Nanobody mutations against the ribonuclease P protein component

A phenylalanine on a β-strand marks this site on the protein component of ribonuclease P. An isoleucine lies beside it, with an arginine-bearing loop and a basic helix nearby. Every structure and binding outcome here is a computational estimate, and none has been measured.

Target sequence: MPVTTLPVNKFPVQIGFSASTRRFPHATDRNRIKRLSREAWRLQKQELYDHLHAESRQLAVFLIYTDKKIADFSTLQAKISVILKQLKNSY

Starting nanobody sequence: QVQLQESGGGLVQAGGSLRLSCAASGSIEDADLMTWYRQAPGKQREWVATMNDDGNTGYASSVEGRFTLSRDNAKNTVYLQMNSLKPEDTAVYYCNLYIDDEHYWGQGTQVTVSS

Co-folded model of the target and the binder:
Amino acid sequence: MPVTTLPVNKFPVQIGFSASTRRFPHATDRNRIKRLSREAWRLQKQELYDHLHAESRQLAVFLIYTDKKIADFSTLQAKISVILKQLKNSY
Amino acid sequence: QVQLQESGGGLVQAGGSLRLSCAASGSIEDADLMTWYRQAPGKQREWVATMNDDGNTGYASSVEGRFTLSRDNAKNTVYLQMNSLKPEDTAVYYCNLYIDDEHYWGQGTQVTVSS
Repeated sequence: MPVTTLPVNKFPVQIGFSASTRRFPHATDRNRIKRLSREAWRLQKQELYDHLHAESRQLAVFLIYTDKKIADFSTLQAKISVILKQLKNSY
Repeated sequence: QVQLQESGGGLVQAGGSLRLSCAASGSIEDADLMTWYRQAPGKQREWVATMNDDGNTGYASSVEGRFTLSRDNAKNTVYLQMNSLKPEDTAVYYCNLYIDDEHYWGQGTQVTVSS
């Protein structure tokens, strides 16, 4: 799941979720992808947020789902876990 | 391929307002992200603000509360409303669309804020 990250402007994180209209033309599929992504982020975000708070840093994160198929929740959760670790290590 | 043209820049007194426009040659509904950057002379390009296709927005801390992103899908145009301008906001402002892993850039519009 590719992600674009931008420098922080609000403590600690501004987060947005997108699903490609070109890859997923049906709104119900896009809404499902976004709901699953939000939940996977919510369940795992705390370590990143604590780190950013301790470092007095802020992030703007926009996650874009670009895979051809909607992953099951456990797969998506694992991918978001990797993204969260990468963000913590980079910021 | 999408072409972008920024407009609305100019000279303004501190405390004043400007609205920048970024007109796209194609539909902006296909863009995953719509972003403004700025670059002051002798400095690296700085992120200003981003909006995704759902309208979620993020702002650099230096502009939050003063700048507002918006869009008009019917006109294929992204806007940056800039209020309470400061001399530190003086820069060339660039519009960027992120579509299918590619970035599209305009040529920029100059904003100059006098004290």

Numbering runs sequentially along each chain, without an antibody scheme. Mutations always refer to the binder.

In the starting model, that phenylalanine, the target's F62, meets binder residues L33, T50 and N52, while the target's I64 meets D32, L33 and Y98. The binder's D30 and D100 form salt bridges with target R22, and its D54 forms one with target K34. Each candidate is built on and compared with the best design so far, the incumbent.

1. In the T57E/D100E variant, the binder's predicted hold on the target is essentially unchanged. CDR2 position 57 only grazes the target's Q14 and F62 with either side chain. In CDR3, E100 keeps the aspartate's contact and salt bridge with target R22, suggesting that this loop can accommodate a longer acid. The starting design remains the incumbent.

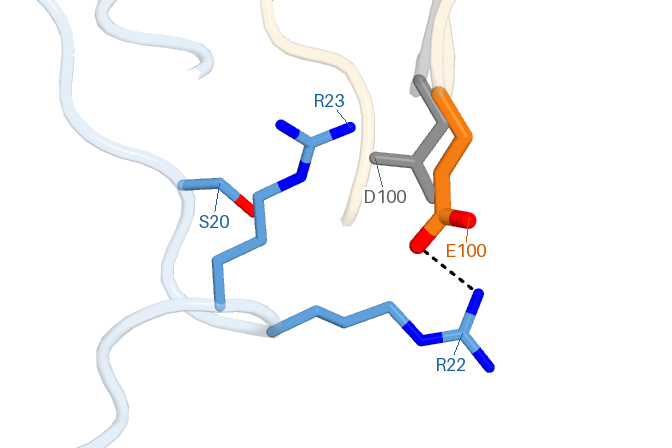
D100E near target residues S20, R22 and R23, with the old side chain gray, the new one orange and the target's residues blue. Throughout, dashed lines are the polar contacts of just the one model drawn; only those that persist from model to model count as bonds in the text.

2. Introducing L33M/D101E lowers the binder's predicted affinity, and the pair is dropped. In the incumbent, L33 of CDR1 rests against the target's F62 and I64, while D101 of CDR3 just brushes target R23. The candidate has no reliable modelled placement. Flexible methionine may fit the hydrophobic patch less well than branched leucine, but the two mutations cannot be separated.

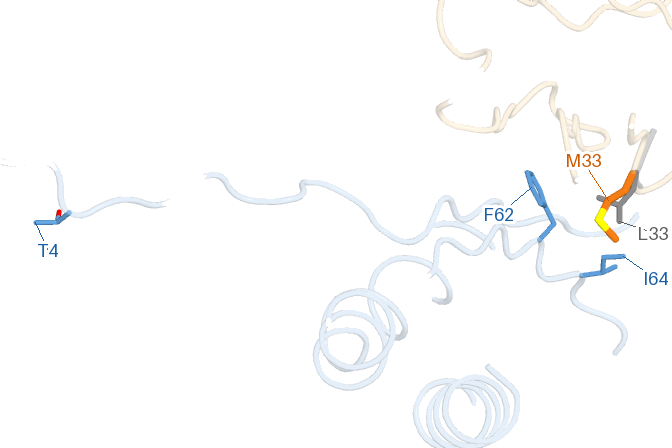
L33M beside target residues T4, F62 and I64.

3. D100W/D101Y renders the binder far less potent at binding in the prediction, and is discarded. The pair removes D100's salt bridge with target R22 and puts adjacent aromatic rings by the arginine loop. No dependable binding geometry emerges, so lost charge pairing and added bulk are both only possible causes.

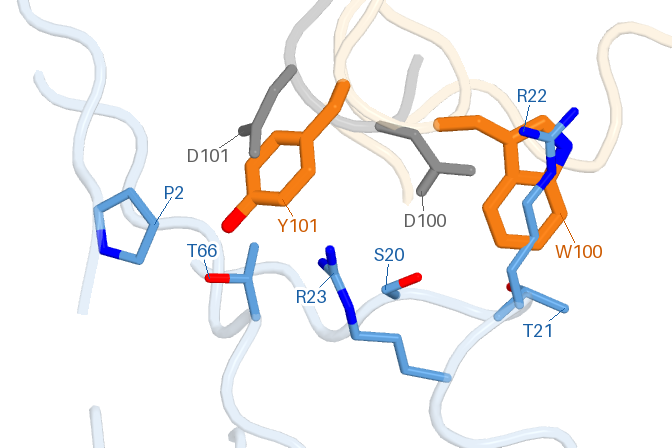
D100W/D101Y laid onto the incumbent's pose, near target residues R22, R23 and T66.

4. I'd call D53Y/G58P a heavy loser for predicted binding, so the incumbent stays. Both positions are in CDR2, where D53 hydrogen-bonds to target S18 and G58 lies lightly against the target's Q14 and F62. The candidate's position is uncertain. Tyrosine may not fit the small polar site, and proline may impose backbone angles that the loop cannot take.

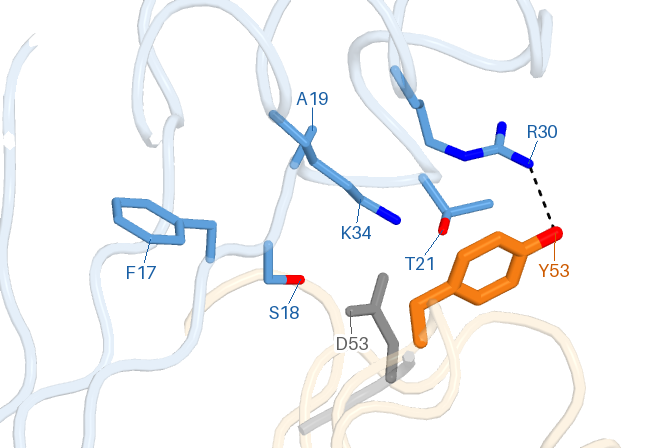
D53Y with target residues S18, A19, T21 and K34.

5. Predicted affinity following N52F/G58K turns out much lower, and neither mutation is kept. The binder's N52 hydrogen-bonds to the target's F17 backbone and S18 while touching F62. Phenylalanine cannot make those side-chain hydrogen bonds, and lysine adds length and charge where glycine has no side chain. Either could explain why the model finds no convincing complex.

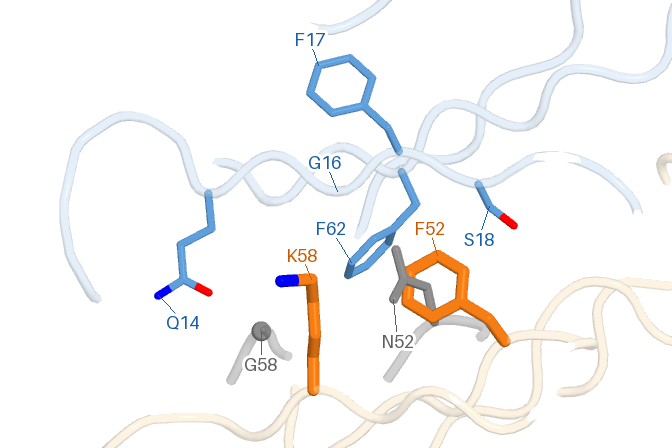
N52F/G58K with target residues Q14, G16, F17, S18 and F62.

6. The likely effect of T50L/G58N is that binding gets much weaker, and the pair is rejected. T50 in CDR2 sits against target F62, and G58 skims the same residue. Leucine suits an aromatic neighbour in principle, but enlarging both positions may crowd it. With no trustworthy placement, that remains an inference.

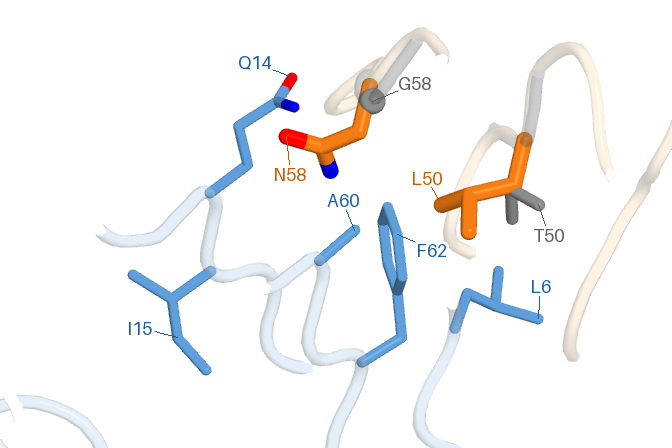
T50L/G58N laid onto the incumbent's pose, near target residues Q14, A60 and F62.

7. In the D54Q/G58S variant, the binder's modelled hold is far weaker, and the incumbent stands. Glutamine removes the charge that pairs D54 with K34 on the target's helix, and serine adds a hydroxyl near target F62. The model cannot place this candidate with confidence. The missing salt bridge is a plausible cause, though serine may contribute.

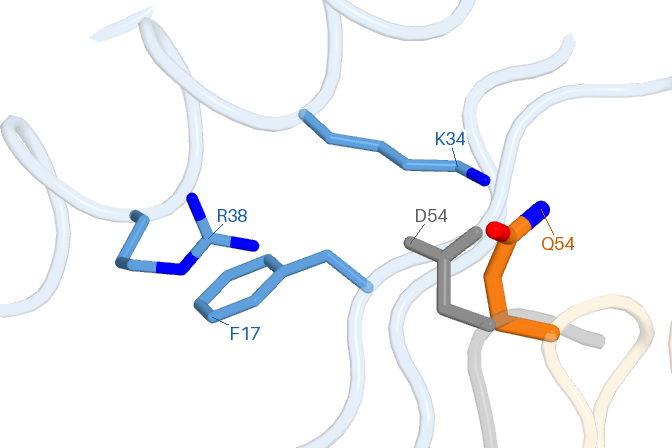
D54Q near target residues F17, K34 and R38.

8. Introducing N52Y/D53L sharply lowers predicted affinity, so both are dropped. In the incumbent, these neighbouring CDR2 residues supply hydrogen bonds to the target's F17 backbone and S18. The candidate yields no credible arrangement, perhaps because larger, greasier side chains cover those polar groups without satisfying them.

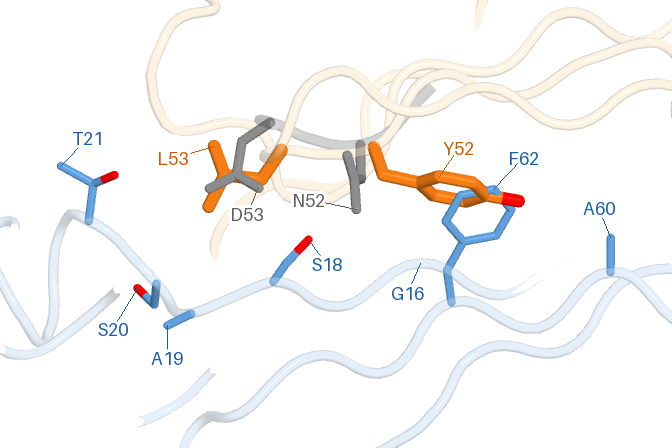
N52Y/D53L laid onto the incumbent's pose, near target residues G16, S18, A19 and F62.

9. N56V/D101L renders the binder more potent at binding in the prediction, and this candidate becomes the incumbent. In CDR2, N56's contact with target G16 gives way to light valine contacts with I15, G16 and F62. In CDR3, L101 settles against target T66, whereas D101 only brushed R23. The binder's D100 also leaves target R22 to form a salt bridge with R23. Replacing lightly engaged polar groups with hydrophobic ones may make burial easier, but the credit belongs to the pair.

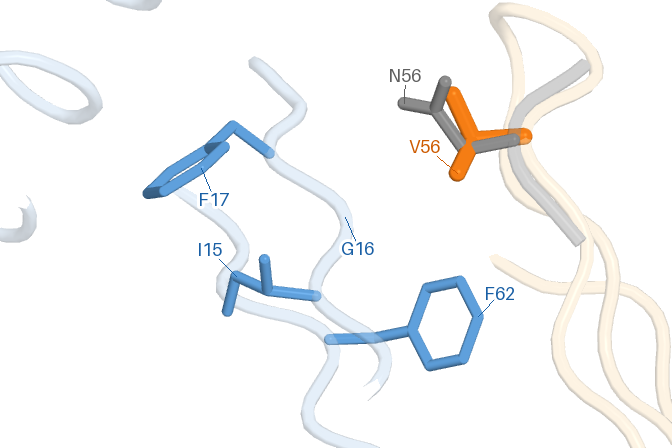
N56V beside target residues I15, G16, F17 and F62.

10. I'd call T50V/N52D a major loser for predicted binding, and it is not carried forward. Both original residues touch target F62, and N52 still hydrogen-bonds to the target's F17 backbone. The replacements have nearly the same shapes, yet the complex becomes uncertain. Valine loses a hydroxyl, and aspartate trades a hydrogen-bond donor for a charge, so chemistry appears to matter here as well as size.

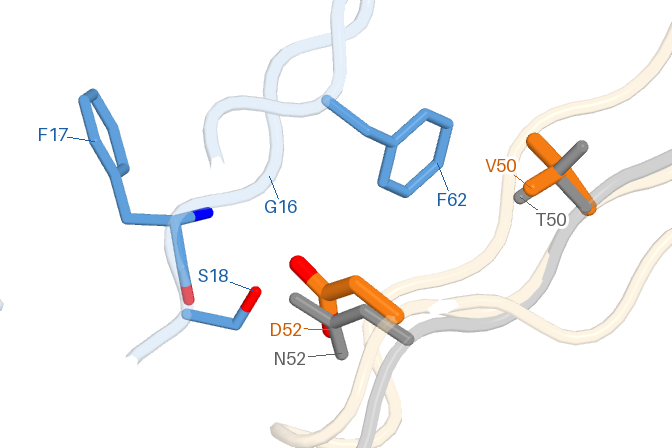
T50V/N52D laid onto the incumbent's pose, near target residues G16, F17, S18 and F62.

11. Predicted affinity following D30E/V56I turns out about the same, leaving the incumbent in place. E30 in CDR1 keeps the salt bridge with target R22 but loses the aspartate's close packing there, while the binder's D100 regains contact with R22. I56 sits more firmly against target G16 than valine does. These small exchanges bring no evident net gain.

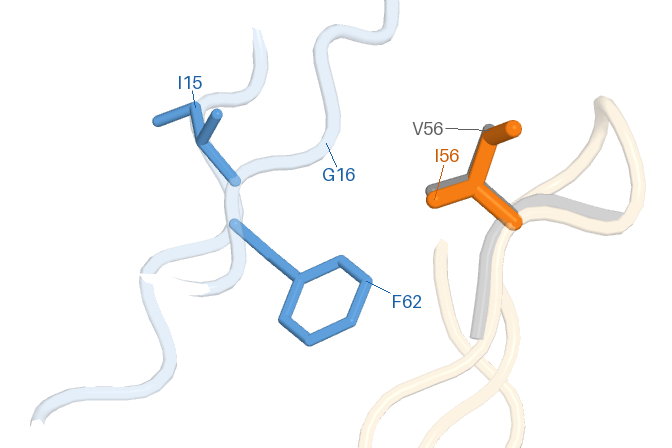
V56I beside target residues I15, G16 and F62.

12. The likely effect of D100E/L101Y is that binding gets weaker, so the incumbent is retained. Y101 hydrogen-bonds to target T66 and reaches P2, and the binder's L33 and W47 gain contacts with the target's T4 and L6. E100 touches target R22 but lacks D100's salt bridge with R23. That loss may outweigh the additions, although D100E was tolerated in candidate 1, in a different setting. More contacts need not mean better predicted binding.

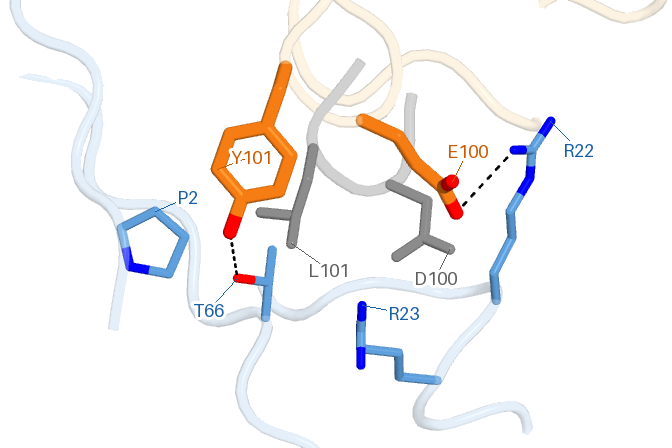
D100E/L101Y with target residues P2, R22, R23 and T66.

13. In the Y59N/Y98K variant, the binder's predicted hold is about unchanged, and neither mutation is adopted. CDR2 position 59 loses its backbone hydrogen bond to target Q14, leaving only a glancing contact. In CDR3, K98 lies against target I64 as the tyrosine does, presumably through its hydrocarbon stem. Neither ring appears essential.

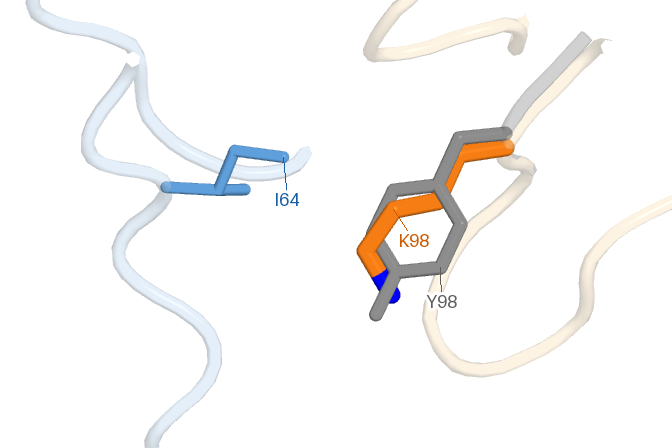
Y98K beside target residue I64.

14. Introducing D53L/G58N greatly lowers predicted affinity, and the pair is discarded. In this incumbent, D53 only skims the target's S18, A19 and T21, and G58 is equally loose against Q14 and F62. The candidate has no reliable placement, and such faint contacts do not explain so large a loss. Loop shape or limited room may be involved.

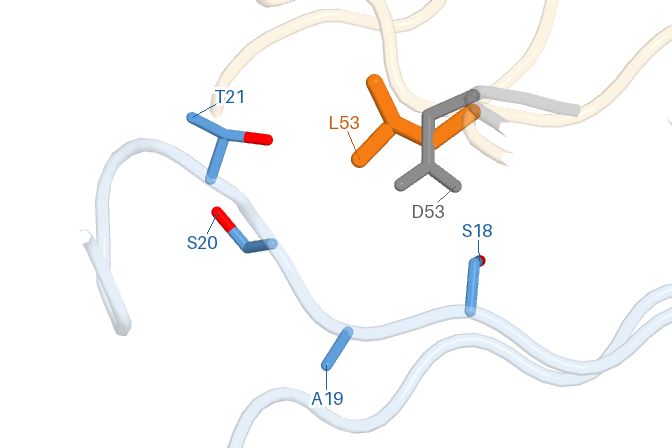
D53L laid onto the incumbent's pose, near target residues S18, A19, S20 and T21.

15. T50D/T57Y renders the binder much less potent at binding in the prediction, and is rejected. Aspartate puts a charge where T50 meets target F62, while tyrosine adds bulk at a position that only grazes the target. No well-supported complex results. Burying an acid against a phenyl ring is generally costly, but the tyrosine cannot be cleared.

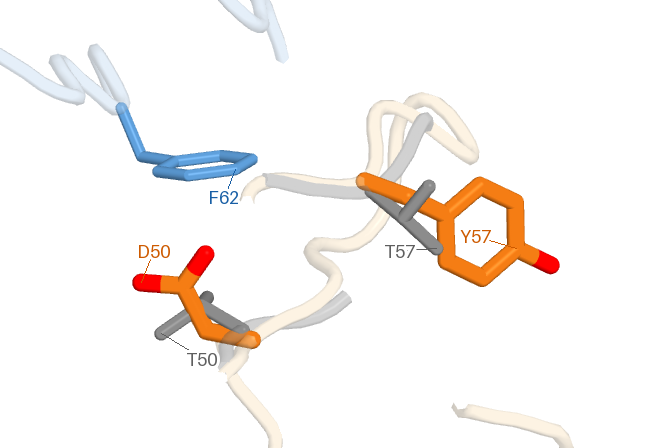
T50D/T57Y laid onto the incumbent's pose, beside target residue F62.

16. I'd call L33N/G58P a severe loser for predicted binding, and the incumbent holds. Asparagine replaces the leucine spanning the target's F62 and I64 with a polar amide, and proline constrains CDR2. The binder's position becomes uncertain. Poorer cover of the hydrophobic patch is plausible, but G58P also appears in candidate 4 and could account for much of the loss.

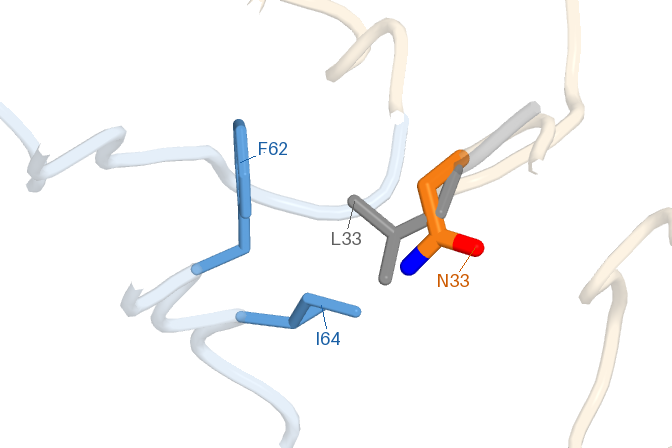
L33N laid onto the incumbent's pose, near target residues F62 and I64.

17. Predicted affinity following D32L/G58A turns out higher, making this the new incumbent. CDR1 position 32 moves from an aspartate against target I64 to a leucine against S18 and A19. A58 makes real contact with target F62, which glycine only skims. The binder's D30 and D100 lose their salt bridges with target R22 and R23, and D30 now touches T21. Meanwhile, its D53 and D54 gain salt bridges with target K34 and R38, respectively. A methyl group may be just enough to fill the space by F62, though neither mutation is tested alone.

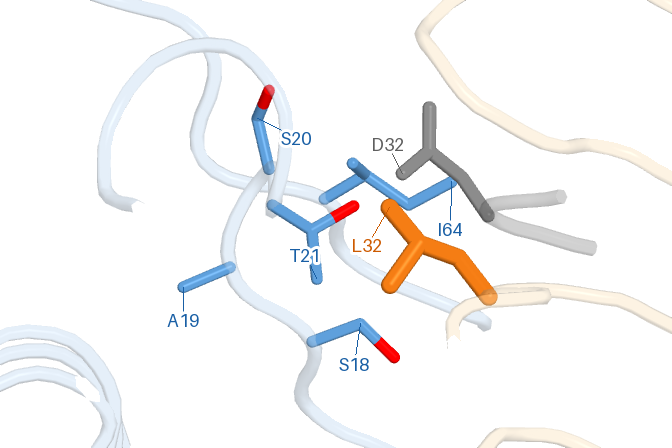
D32L with target residues S18, A19, S20, T21 and I64.

18. The likely effect of N52L/D53W is that binding gets far weaker, and neither is kept. N52 now contributes only its contact with target F62, while D53 hydrogen-bonds to target S18 and pairs with K34. The candidate cannot be placed reliably. Tryptophan removes the acid behind those polar interactions, and both replacements may be too bulky.

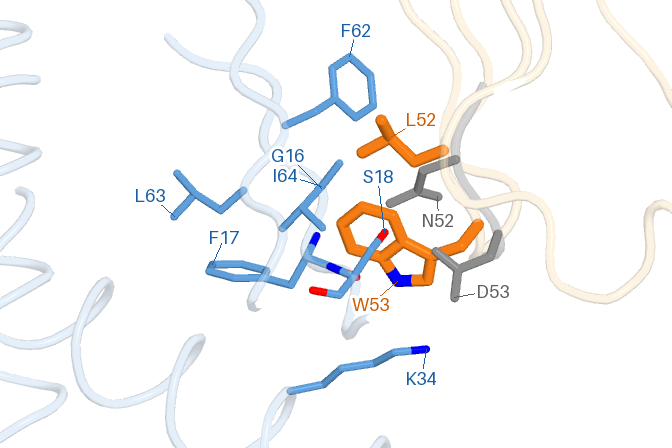
N52L/D53W laid onto the incumbent's pose, near target residues F17, S18, K34 and F62.

The best design overall is candidate 17, carrying D32L/N56V/G58A/D101L. Its predicted binding is far better than that of the starting design, with moderate confidence in the modelled interface.

Final nanobody sequence: QVQLQESGGGLVQAGGSLRLSCAASGSIEDALLMTWYRQAPGKQREWVATMNDDGVTAYASSVEGRFTLSRDNAKNTVYLQMNSLKPEDTAVYYCNLYIDLEHYWGQGTQVTVSS

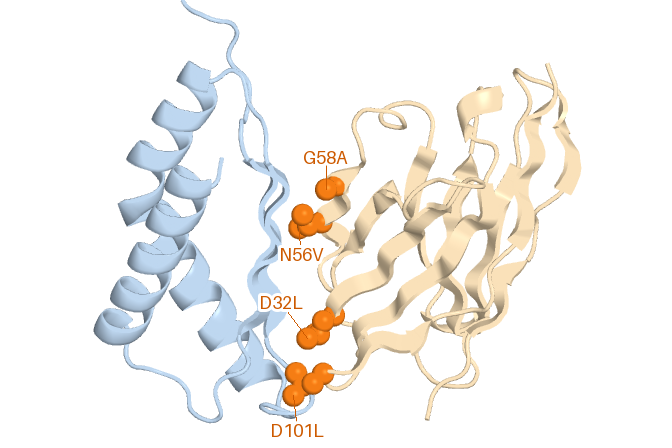
The whole final complex, with the target pale blue, the binder pale orange and the side chains that differ from the start as orange spheres.

The predictions favor compact, uncharged side chains around the target's F62: binder L33, T50, N52, V56 and A58. L33 also covers target I64, alongside position 98, where tyrosine or lysine appears to serve. At the edges, the favored design has leucine at 32 against target S18 and A19, and at 101 against R22 and T66.

They also favor keeping aspartates at binder positions 53 and 54, facing the target's K34 and R38, with D53 also hydrogen-bonding to S18. Salt bridges to target R22 and R23 seem more negotiable, since the best design has none.

The changes to avoid are bulky residues at binder positions 52 and 53, an acid against target F62, and anything larger than alanine at 58. Every candidate that alters 33, 50, 52, 53 or 54 is predicted to bind less well. Because all mutations come in pairs, these preferences are inferences from combinations, and no single substitution is established as the cause.